# A nanobody against an MqsR family toxin

The starting design is a nanobody with no reliably predicted position on its target, a type II toxin-antitoxin system MqsR family toxin from Methylobacteriaceae. Every structure and binding outcome here comes from computation rather than experiment.

Target sequence: MSEKRKPAYGLERVRAWAVSPAFQVAGSALRTAAELGLSSSEMAAIIGSMQRKHFYKFVTSIHNHREWQDVCHIPSELGVLYVKFRADVVTEFVLLSFKEKGNG

Starting nanobody: QVKLQESGGGLVQPGESLTLSCAVSVRISSIDFLGWYRQAPGKQREMVASILSGGLIYYLDSVKGRFTVSRDNTKNTVKLQMNSLKPEDTAIYYCNAALIRGTFISLYWGQGTQVTVSS

The two are predicted to dock like this:
Amino acid sequence: MSEKRKPAYGLERVRAWAVSPAFQVAGSALRTAAELGLSSSEMAAIIGSMQRKHFYKFVTSIHNHREWQDVCHIPSELGVLYVKFRADVVTEFVLLSFKEKGNG
Amino acid sequence: QVKLQESGGGLVQPGESLTLSCAVSVRISSIDFLGWYRQAPGKQREMVASILSGGLIYYLDSVKGRFTVSRDNTKNTVKLQMNSLKPEDTAIYYCNAALIRGTFISLYWGQGTQVTVSS
Repeated sequence: MSEKRKPAYGLERVRAWAVSPAFQVAGSALRTAAELGLSSSEMAAIIGSMQRKHFYKFVTSIHNHREWQDVCHIPSELGVLYVKFRADVVTEFVLLSFKEKGNG
Repeated sequence: QVKLQESGGGLVQPGESLTLSCAVSVRISSIDFLGWYRQAPGKQREMVASILSGGLIYYLDSVKGRFTVSRDNTKNTVKLQMNSLKPEDTAIYYCNAALIRGTFISLYWGQGTQVTVSS
């Protein structure tokens, strides 16, 4: 994983992963997306459309500081979406969060 | 602003084929995600097939080998060729597109076309 001034993961790889058989969504992300009326397939459509300008920041896991997590903010008709994912050796990535960013 | 219009649905018998078309009101080559979804009565809408820019294609496991998604940039259409249709394929089929304007991602849906495979 890189600590350069860009997202931890390549966008093209993330987009391809989202529509592949390896697409893996954490249960909490699936539940919060369902509250927005979105299935895993619709999440895949949104993630497959992301661009570098949606990148917000990257963070490390509390339990593993070498595990980078990319956070994206995606403006949409459903509000600004908070999308977070990490690398995984089996599924290439795991979608950790997919929810409406707080109403502030 | 983007309009999607499906056509080609109908009533068929098991084993027959249908071709669905989706006419798109903007240049399809500028669209980052194009997909076909279906919704049967009492069920959640599910993605059946999709195309990303760059040509990556996804299929739902239950339709792999039977359905083929394609796009024609000159005619501004997305097609779904459905072969070996089964009663479980009965649903309203929707065309979907994801467009990006600036940082804003919009999902657009067509009105749907009914596909009925008699049992």

Residues are numbered sequentially along each chain, not by an antibody scheme. Each trial modifies the baseline, meaning the best design so far, and is compared with it.

## The three binding loops

Trial 1 gives the nanobody arginine in place of Phe33 in CDR1, plus leucine in place of Phe104 and valine in place of Ile105 in CDR3. The combination is predicted to be deleterious. Neither design has a dependable pose, so contacts cannot explain the loss.

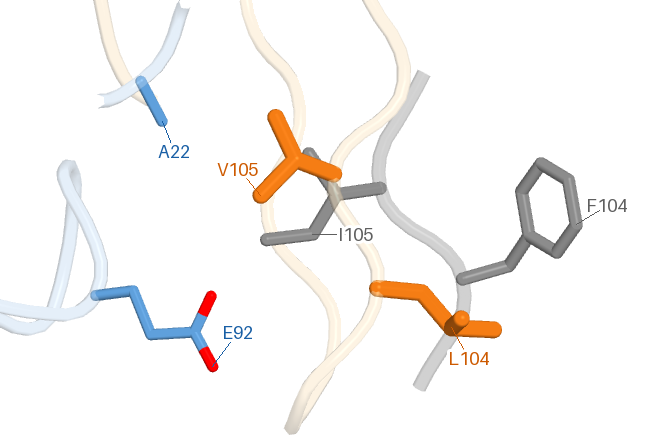
Valine in place of Ile105 and leucine in place of Phe104, with the old binder laid onto the new pose, old side chains gray, new ones orange, and target Ala22 and Glu92 blue. The close-ups each come from a single predicted structure, whose polar contacts are dashed; some don't hold up in repeat predictions, and the text doesn't count them.

Trial 2, with methionine in place of Leu56 in CDR2 and proline in place of Ile105, yields a poorer predicted binder. Proline restricts the backbone and removes an amide hydrogen, which might hinder CDR3, but the pose is uncertain and either replacement could be responsible.

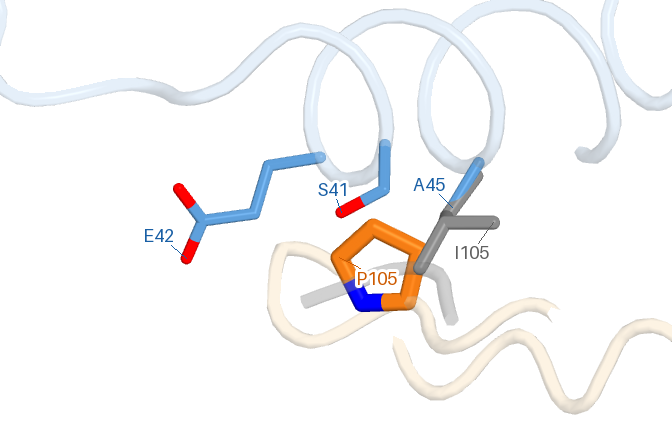
Proline in place of Ile105, overlaid in the new pose with target Ser41, Glu42 and Ala45.

Trial 3 puts leucine in place of Phe104 and glutamine in place of Ile105, and is predicted to diminish binding. CDR3 loses an aromatic ring and becomes more polar, though no trustworthy contacts link this to the result.

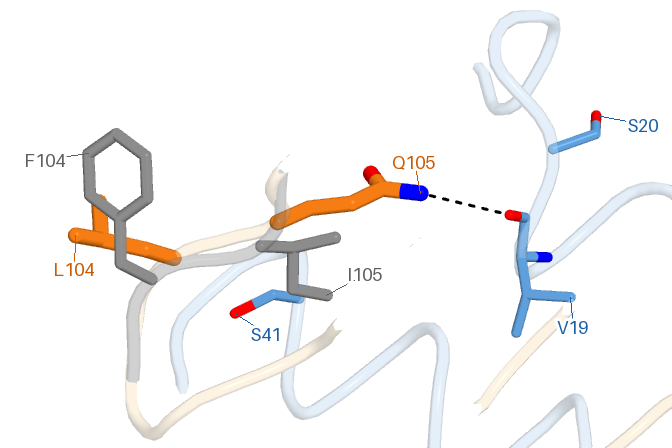
Glutamine in place of Ile105 and leucine in place of Phe104, overlaid in the new pose with target Val19, Ser20 and Ser41.

In trial 4, asparagine in place of Ile100 in CDR3 is predicted to be roughly neutral. Exchanging hydrocarbon for an amide leaves the pose unresolved, and the baseline keeps isoleucine.

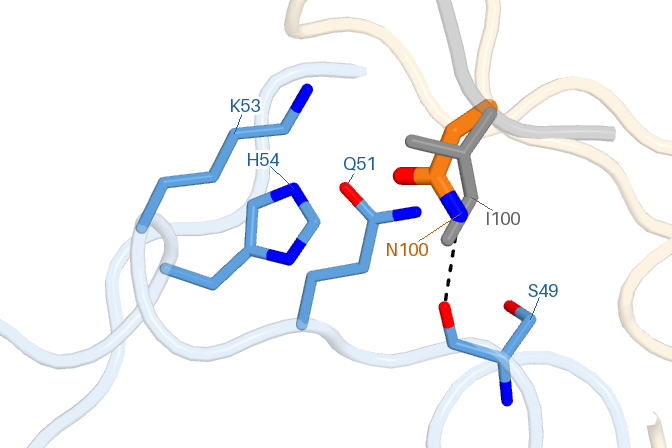
Asparagine in place of Ile100, with target Ser49, Gln51, Lys53 and His54.

Trial 5 combines phenylalanine in place of Leu52 and isoleucine in place of Leu56, both in CDR2, with aspartate in place of Phe104. It is computed to be unfavorable. The effects of added bulk, branching and charge cannot be separated, and the placement remains doubtful.

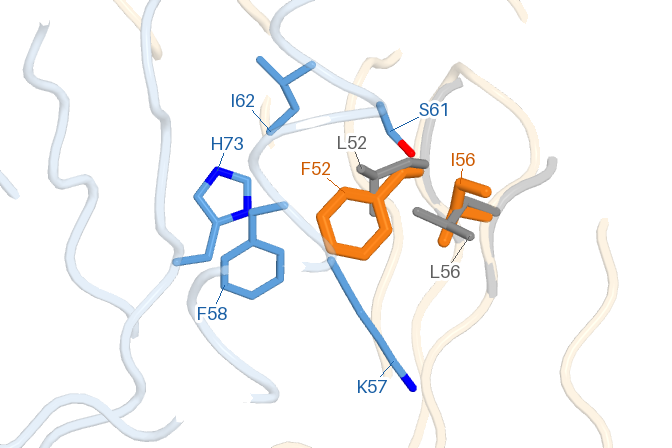
Phenylalanine in place of Leu52 and isoleucine in place of Leu56, overlaid in the new pose with target Lys57, Phe58, Ser61, Ile62 and His73.

Trial 6 alters all three loops, with tyrosine in place of Asp32, glutamate in place of Leu52 and threonine in place of Ile100. This variant is expected to be a weaker binder. Two hydrophobic side chains become polar, but no settled pose shows whether that matters.

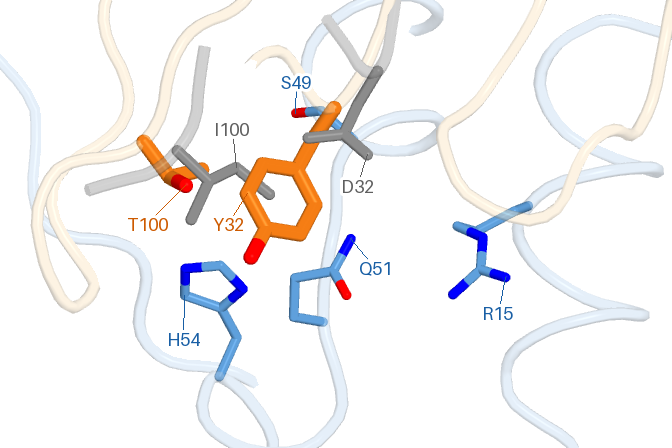
Threonine in place of Ile100 and tyrosine in place of Asp32, with target Arg15, Ser49, Gln51 and His54.

## Binder positions 33 and 58

Trial 7, glycine in place of Phe33, is predicted to be deleterious. It removes the side chain and loosens the CDR1 backbone, and without a reliable pose either effect could be the cause.

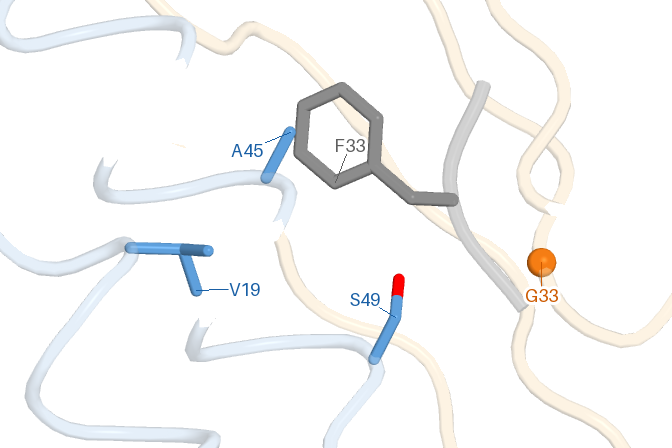
Glycine in place of Phe33, with target Val19, Ala45 and Ser49.

In trial 8, isoleucine in place of Phe33 also makes a poorer predicted binder. Contacts remain unknown, but the result suggests that hydrophobicity alone cannot substitute for the flat ring.

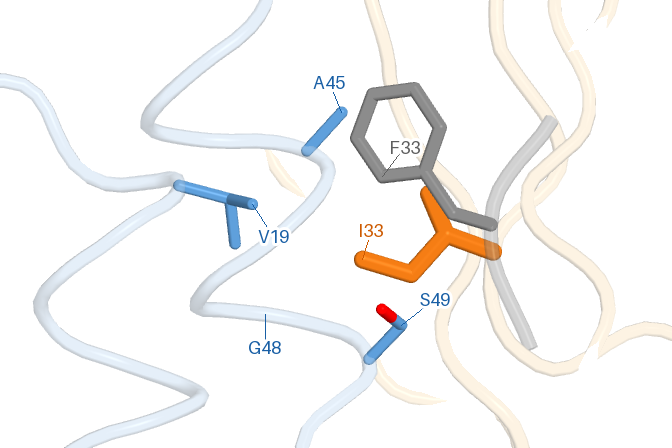
Isoleucine in place of Phe33, with target Val19, Ala45, Gly48 and Ser49.

Trial 9 puts serine in place of Tyr58 in CDR2 and is predicted to boost binding. The nanobody now adopts a well-defined pose, in which Ser58 rests against target Val19 and hydrogen-bonds to its backbone. A hydroxyl on a short side chain plausibly allows a closer approach to this helix than bulky tyrosine does. This design becomes the baseline.

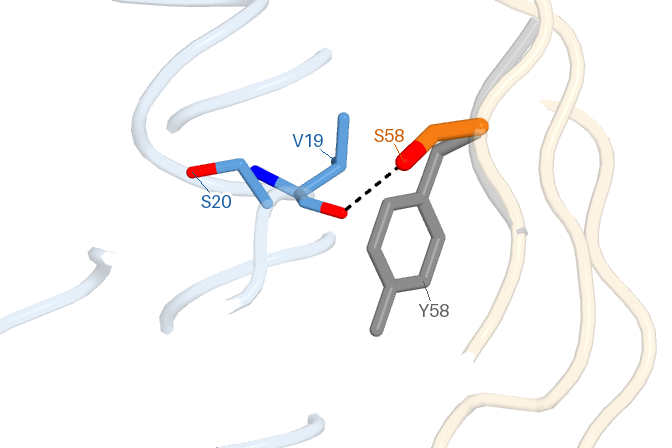
Serine in place of Tyr58, overlaid in the new pose with target Val19 and Ser20.

Trial 10, methionine in place of Phe33, is computed to be unfavorable. In the baseline, the ring lies against target Val19, Ala45 and Gly48, a helical surface with little side-chain bulk. With methionine the pose becomes uncertain again, perhaps because a flexible chain covers this nonpolar patch less well than a rigid ring.

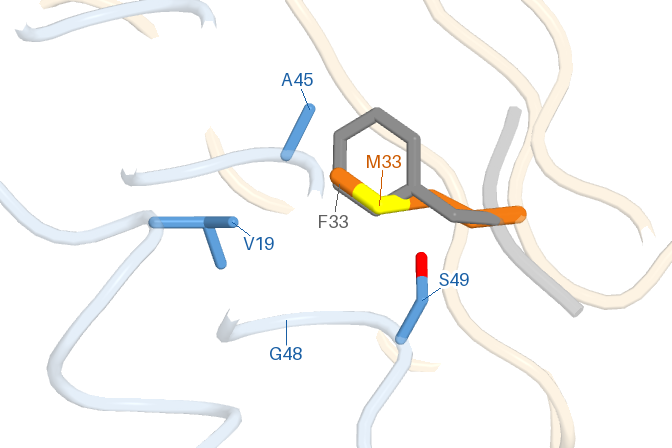
Methionine in place of Phe33, with target Val19, Ala45, Gly48 and Ser49.

## Around target Gly48, Lys53 and Glu77

Trial 11 introduces phenylalanine in place of Leu52 and, in CDR3, aspartate in place of Gly102 and serine in place of Thr103. The result is expected to be a much weaker binder. In the baseline, Leu52 nestles among target Arg15, Val19 and Gly48. The backbones of binder Gly102 and Thr103 hydrogen-bond to target Lys53 and His54, respectively, and the threonine also leans on target Lys53 and Pro75. The variant has no dependable pose. Crowding in CDR2 or a changed CDR3 shape could explain this, but no single replacement can be blamed.

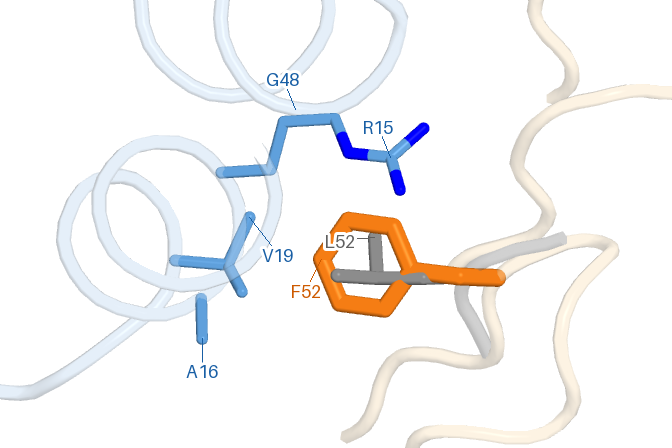
Phenylalanine in place of Leu52, with target Arg15, Ala16, Val19 and Gly48.

Trial 12 brings glycine in place of Asp32 in CDR1, with lysine in place of Arg101 and tyrosine in place of Ser106 in CDR3. The set is predicted to be strongly beneficial and is carried forward. Binder Asp32 hydrogen-bonds to target Gln51, whereas glycine only grazes target Arg15, Gly48 and Ser49. Binder Arg101 brushes target Glu77, while lysine makes no lasting contact. At position 106, serine's hydrogen bond to that glutamate gives way to packing by tyrosine.

Elsewhere, the backbone of binder Ser53 gains a hydrogen bond to target Arg15. The backbone of binder Arg45 loses its bond to target Ser41, and binder Ser58 lets go of target Val19. These exchanges do not readily explain so large a gain. Glycine may let CDR1 settle more comfortably against the helix.

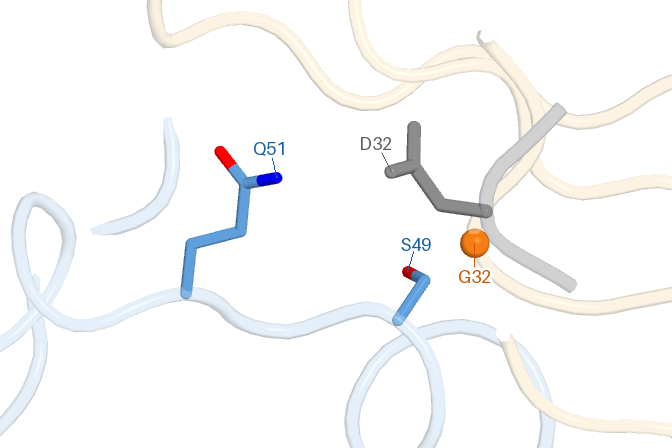
Glycine in place of Asp32, with target Ser49 and Gln51.

Trial 13 puts aspartate in place of Gly32 and arginine in place of Lys101, and is predicted to diminish binding sharply. Although the outgoing residues hardly contact the target, the pose becomes unreliable. Binder Tyr106 is still present, so it cannot sustain the previous gain alone. Glycine seems the likelier contributor, since lysine and arginine share a charge, but the two positions are not separated. The baseline keeps Gly32 and Lys101.

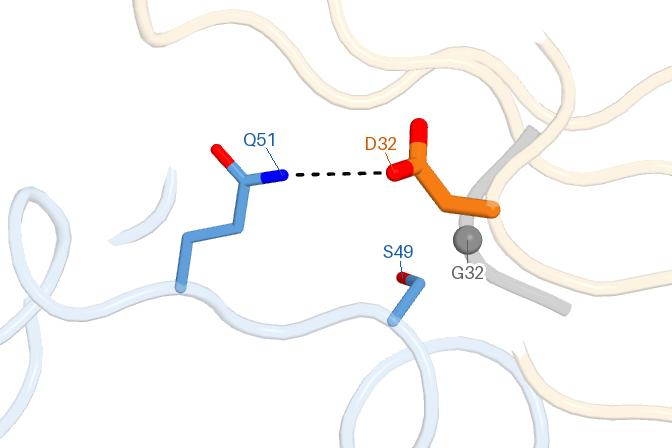
Aspartate in place of Gly32, with target Ser49 and Gln51.

## The patch at target Val19 and Ala45

In trial 14, valine in place of Phe33 gives a poorer predicted binder. The ring spans target Val19 and Ala45, whereas valine sits against target Gly48 and Ser49, bonding to the latter through its own backbone. Binder Ser58 regains its hydrogen bond to target Val19, but the bonds from binder Tyr37 to target Ser41 and from binder Ser53 to target Arg15 disappear. Valine appears too short to bridge the original patch.

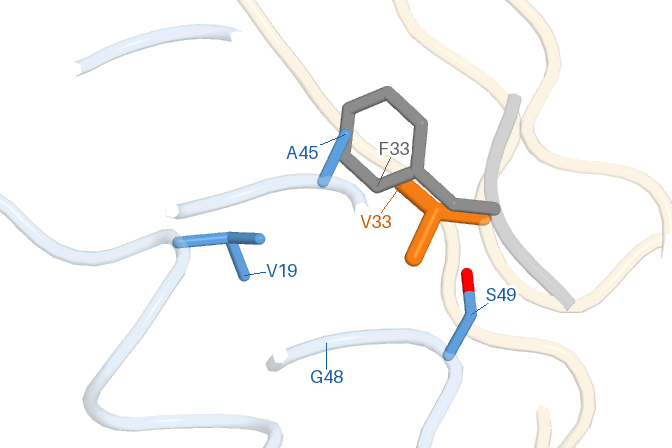
Valine in place of Phe33, with target Val19, Ala45, Gly48 and Ser49.

Trial 15 pairs tyrosine in place of Phe33 with isoleucine in place of Leu56. The design is expected to be a stronger binder and becomes the baseline. Tyrosine preserves the packing on target Val19 and Ala45 and adds a hydrogen bond to target Ser49, using its backbone rather than its hydroxyl. Isoleucine meets target Ala16, as leucine does. Binder Ser58 recovers its bond to target Val19 and binder Ile105 reaches target Ile46, while binder Tyr37 loses its bond to target Ser41. The gain may reflect a small adjustment across the interface, and the credit belongs to the pair.

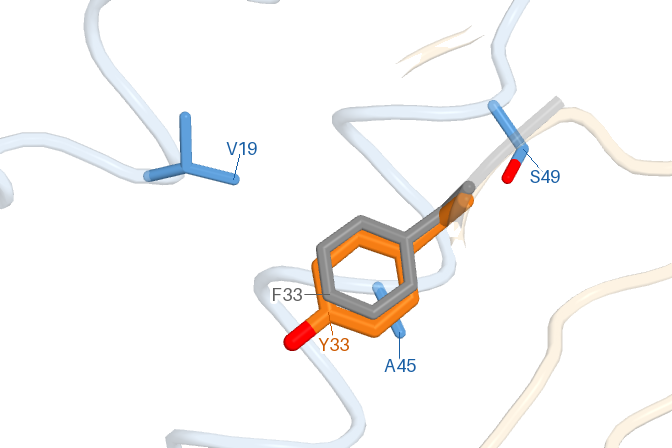
Tyrosine in place of Phe33, with target Val19, Ala45 and Ser49.

Trial 16, with leucine in place of Tyr33 and alanine in place of Asn96 at the base of CDR3, is computed to be unfavorable. Leucine keeps contact with target Ala45 but loses Val19 and the bond to Ser49. Asparagine's faint contact with target Ala45 also goes. Binder framework residues Tyr37 and Arg45 gain hydrogen bonds to target Ser41, and binder Met47 meets target Val19. However, CDR3 residues Ala98, Ile100 and Ile105 lose their packing on target Ala45, Ser49 and Ile46, respectively. The added framework contacts apparently fail to compensate.

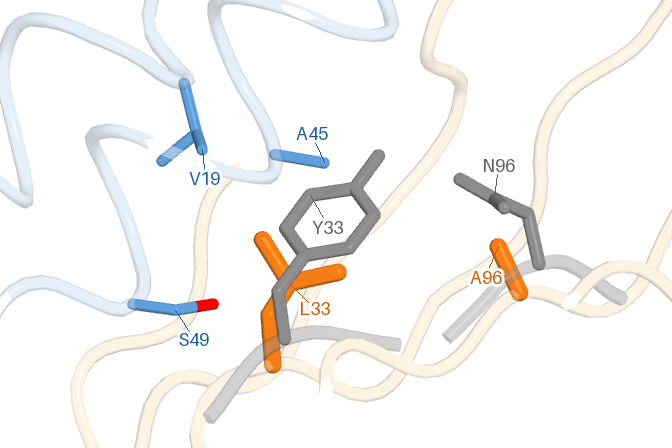
Leucine in place of Tyr33 and alanine in place of Asn96, with target Val19, Ala45 and Ser49.

## The whole interface

The best design overall comes from trial 15. It carries Gly32, Tyr33, Ile56, Ser58, Lys101 and Tyr106, has a confidently modelled interface, and is a far better predicted binder than the start.

Final nanobody: QVKLQESGGGLVQPGESLTLSCAVSVRISSIGYLGWYRQAPGKQREMVASILSGGIISYLDSVKGRFTVSRDNTKNTVKLQMNSLKPEDTAIYYCNAALIKGTFIYLYWGQGTQVTVSS

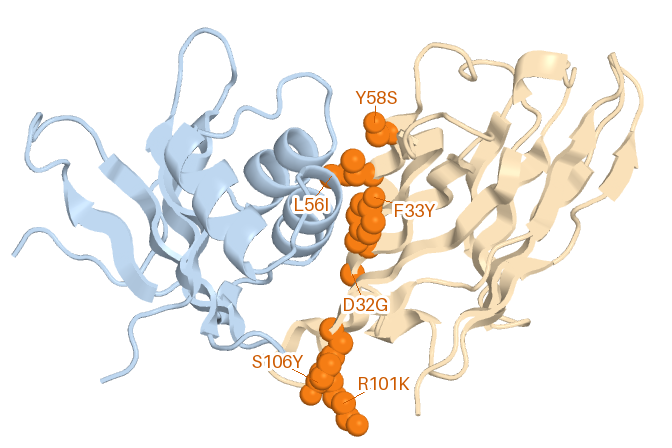
The final complex, with the target pale blue, the binder pale orange, and side chains that differ from the start as orange spheres.

Against the target's helices, the predictions favor an aromatic ring at binder position 33, spanning target Val19 and Ala45. In CDR2, they favor aliphatic side chains at 52 and 56 and a small hydroxyl-bearing residue at 58, with Ser53 bonding to target Arg15. Binder Gly32 and Lys101 are best kept together, despite their sparse contacts.

In the modelled CDR3, Gly102 and Thr103 supply backbone hydrogen bonds, while the rings of Phe104 and Tyr106 cover target Pro75 through Glu77. Hydrophobic binder Ile105 fits among target Ile46, Ser49, His54 and Ile74 and bonds backbone to backbone with target Pro75. Binder Leu107 and Trp109 engage target Glu42. These roles rest mainly on the model, as none is tested singly.

The predictions argue against glycine or nonaromatic side chains at binder position 33, and against restoring Asp32 with Arg101. Less certainly, because those replacements come in groups, they discourage disturbing binder Leu52 or the stretch from Gly102 to Ile105.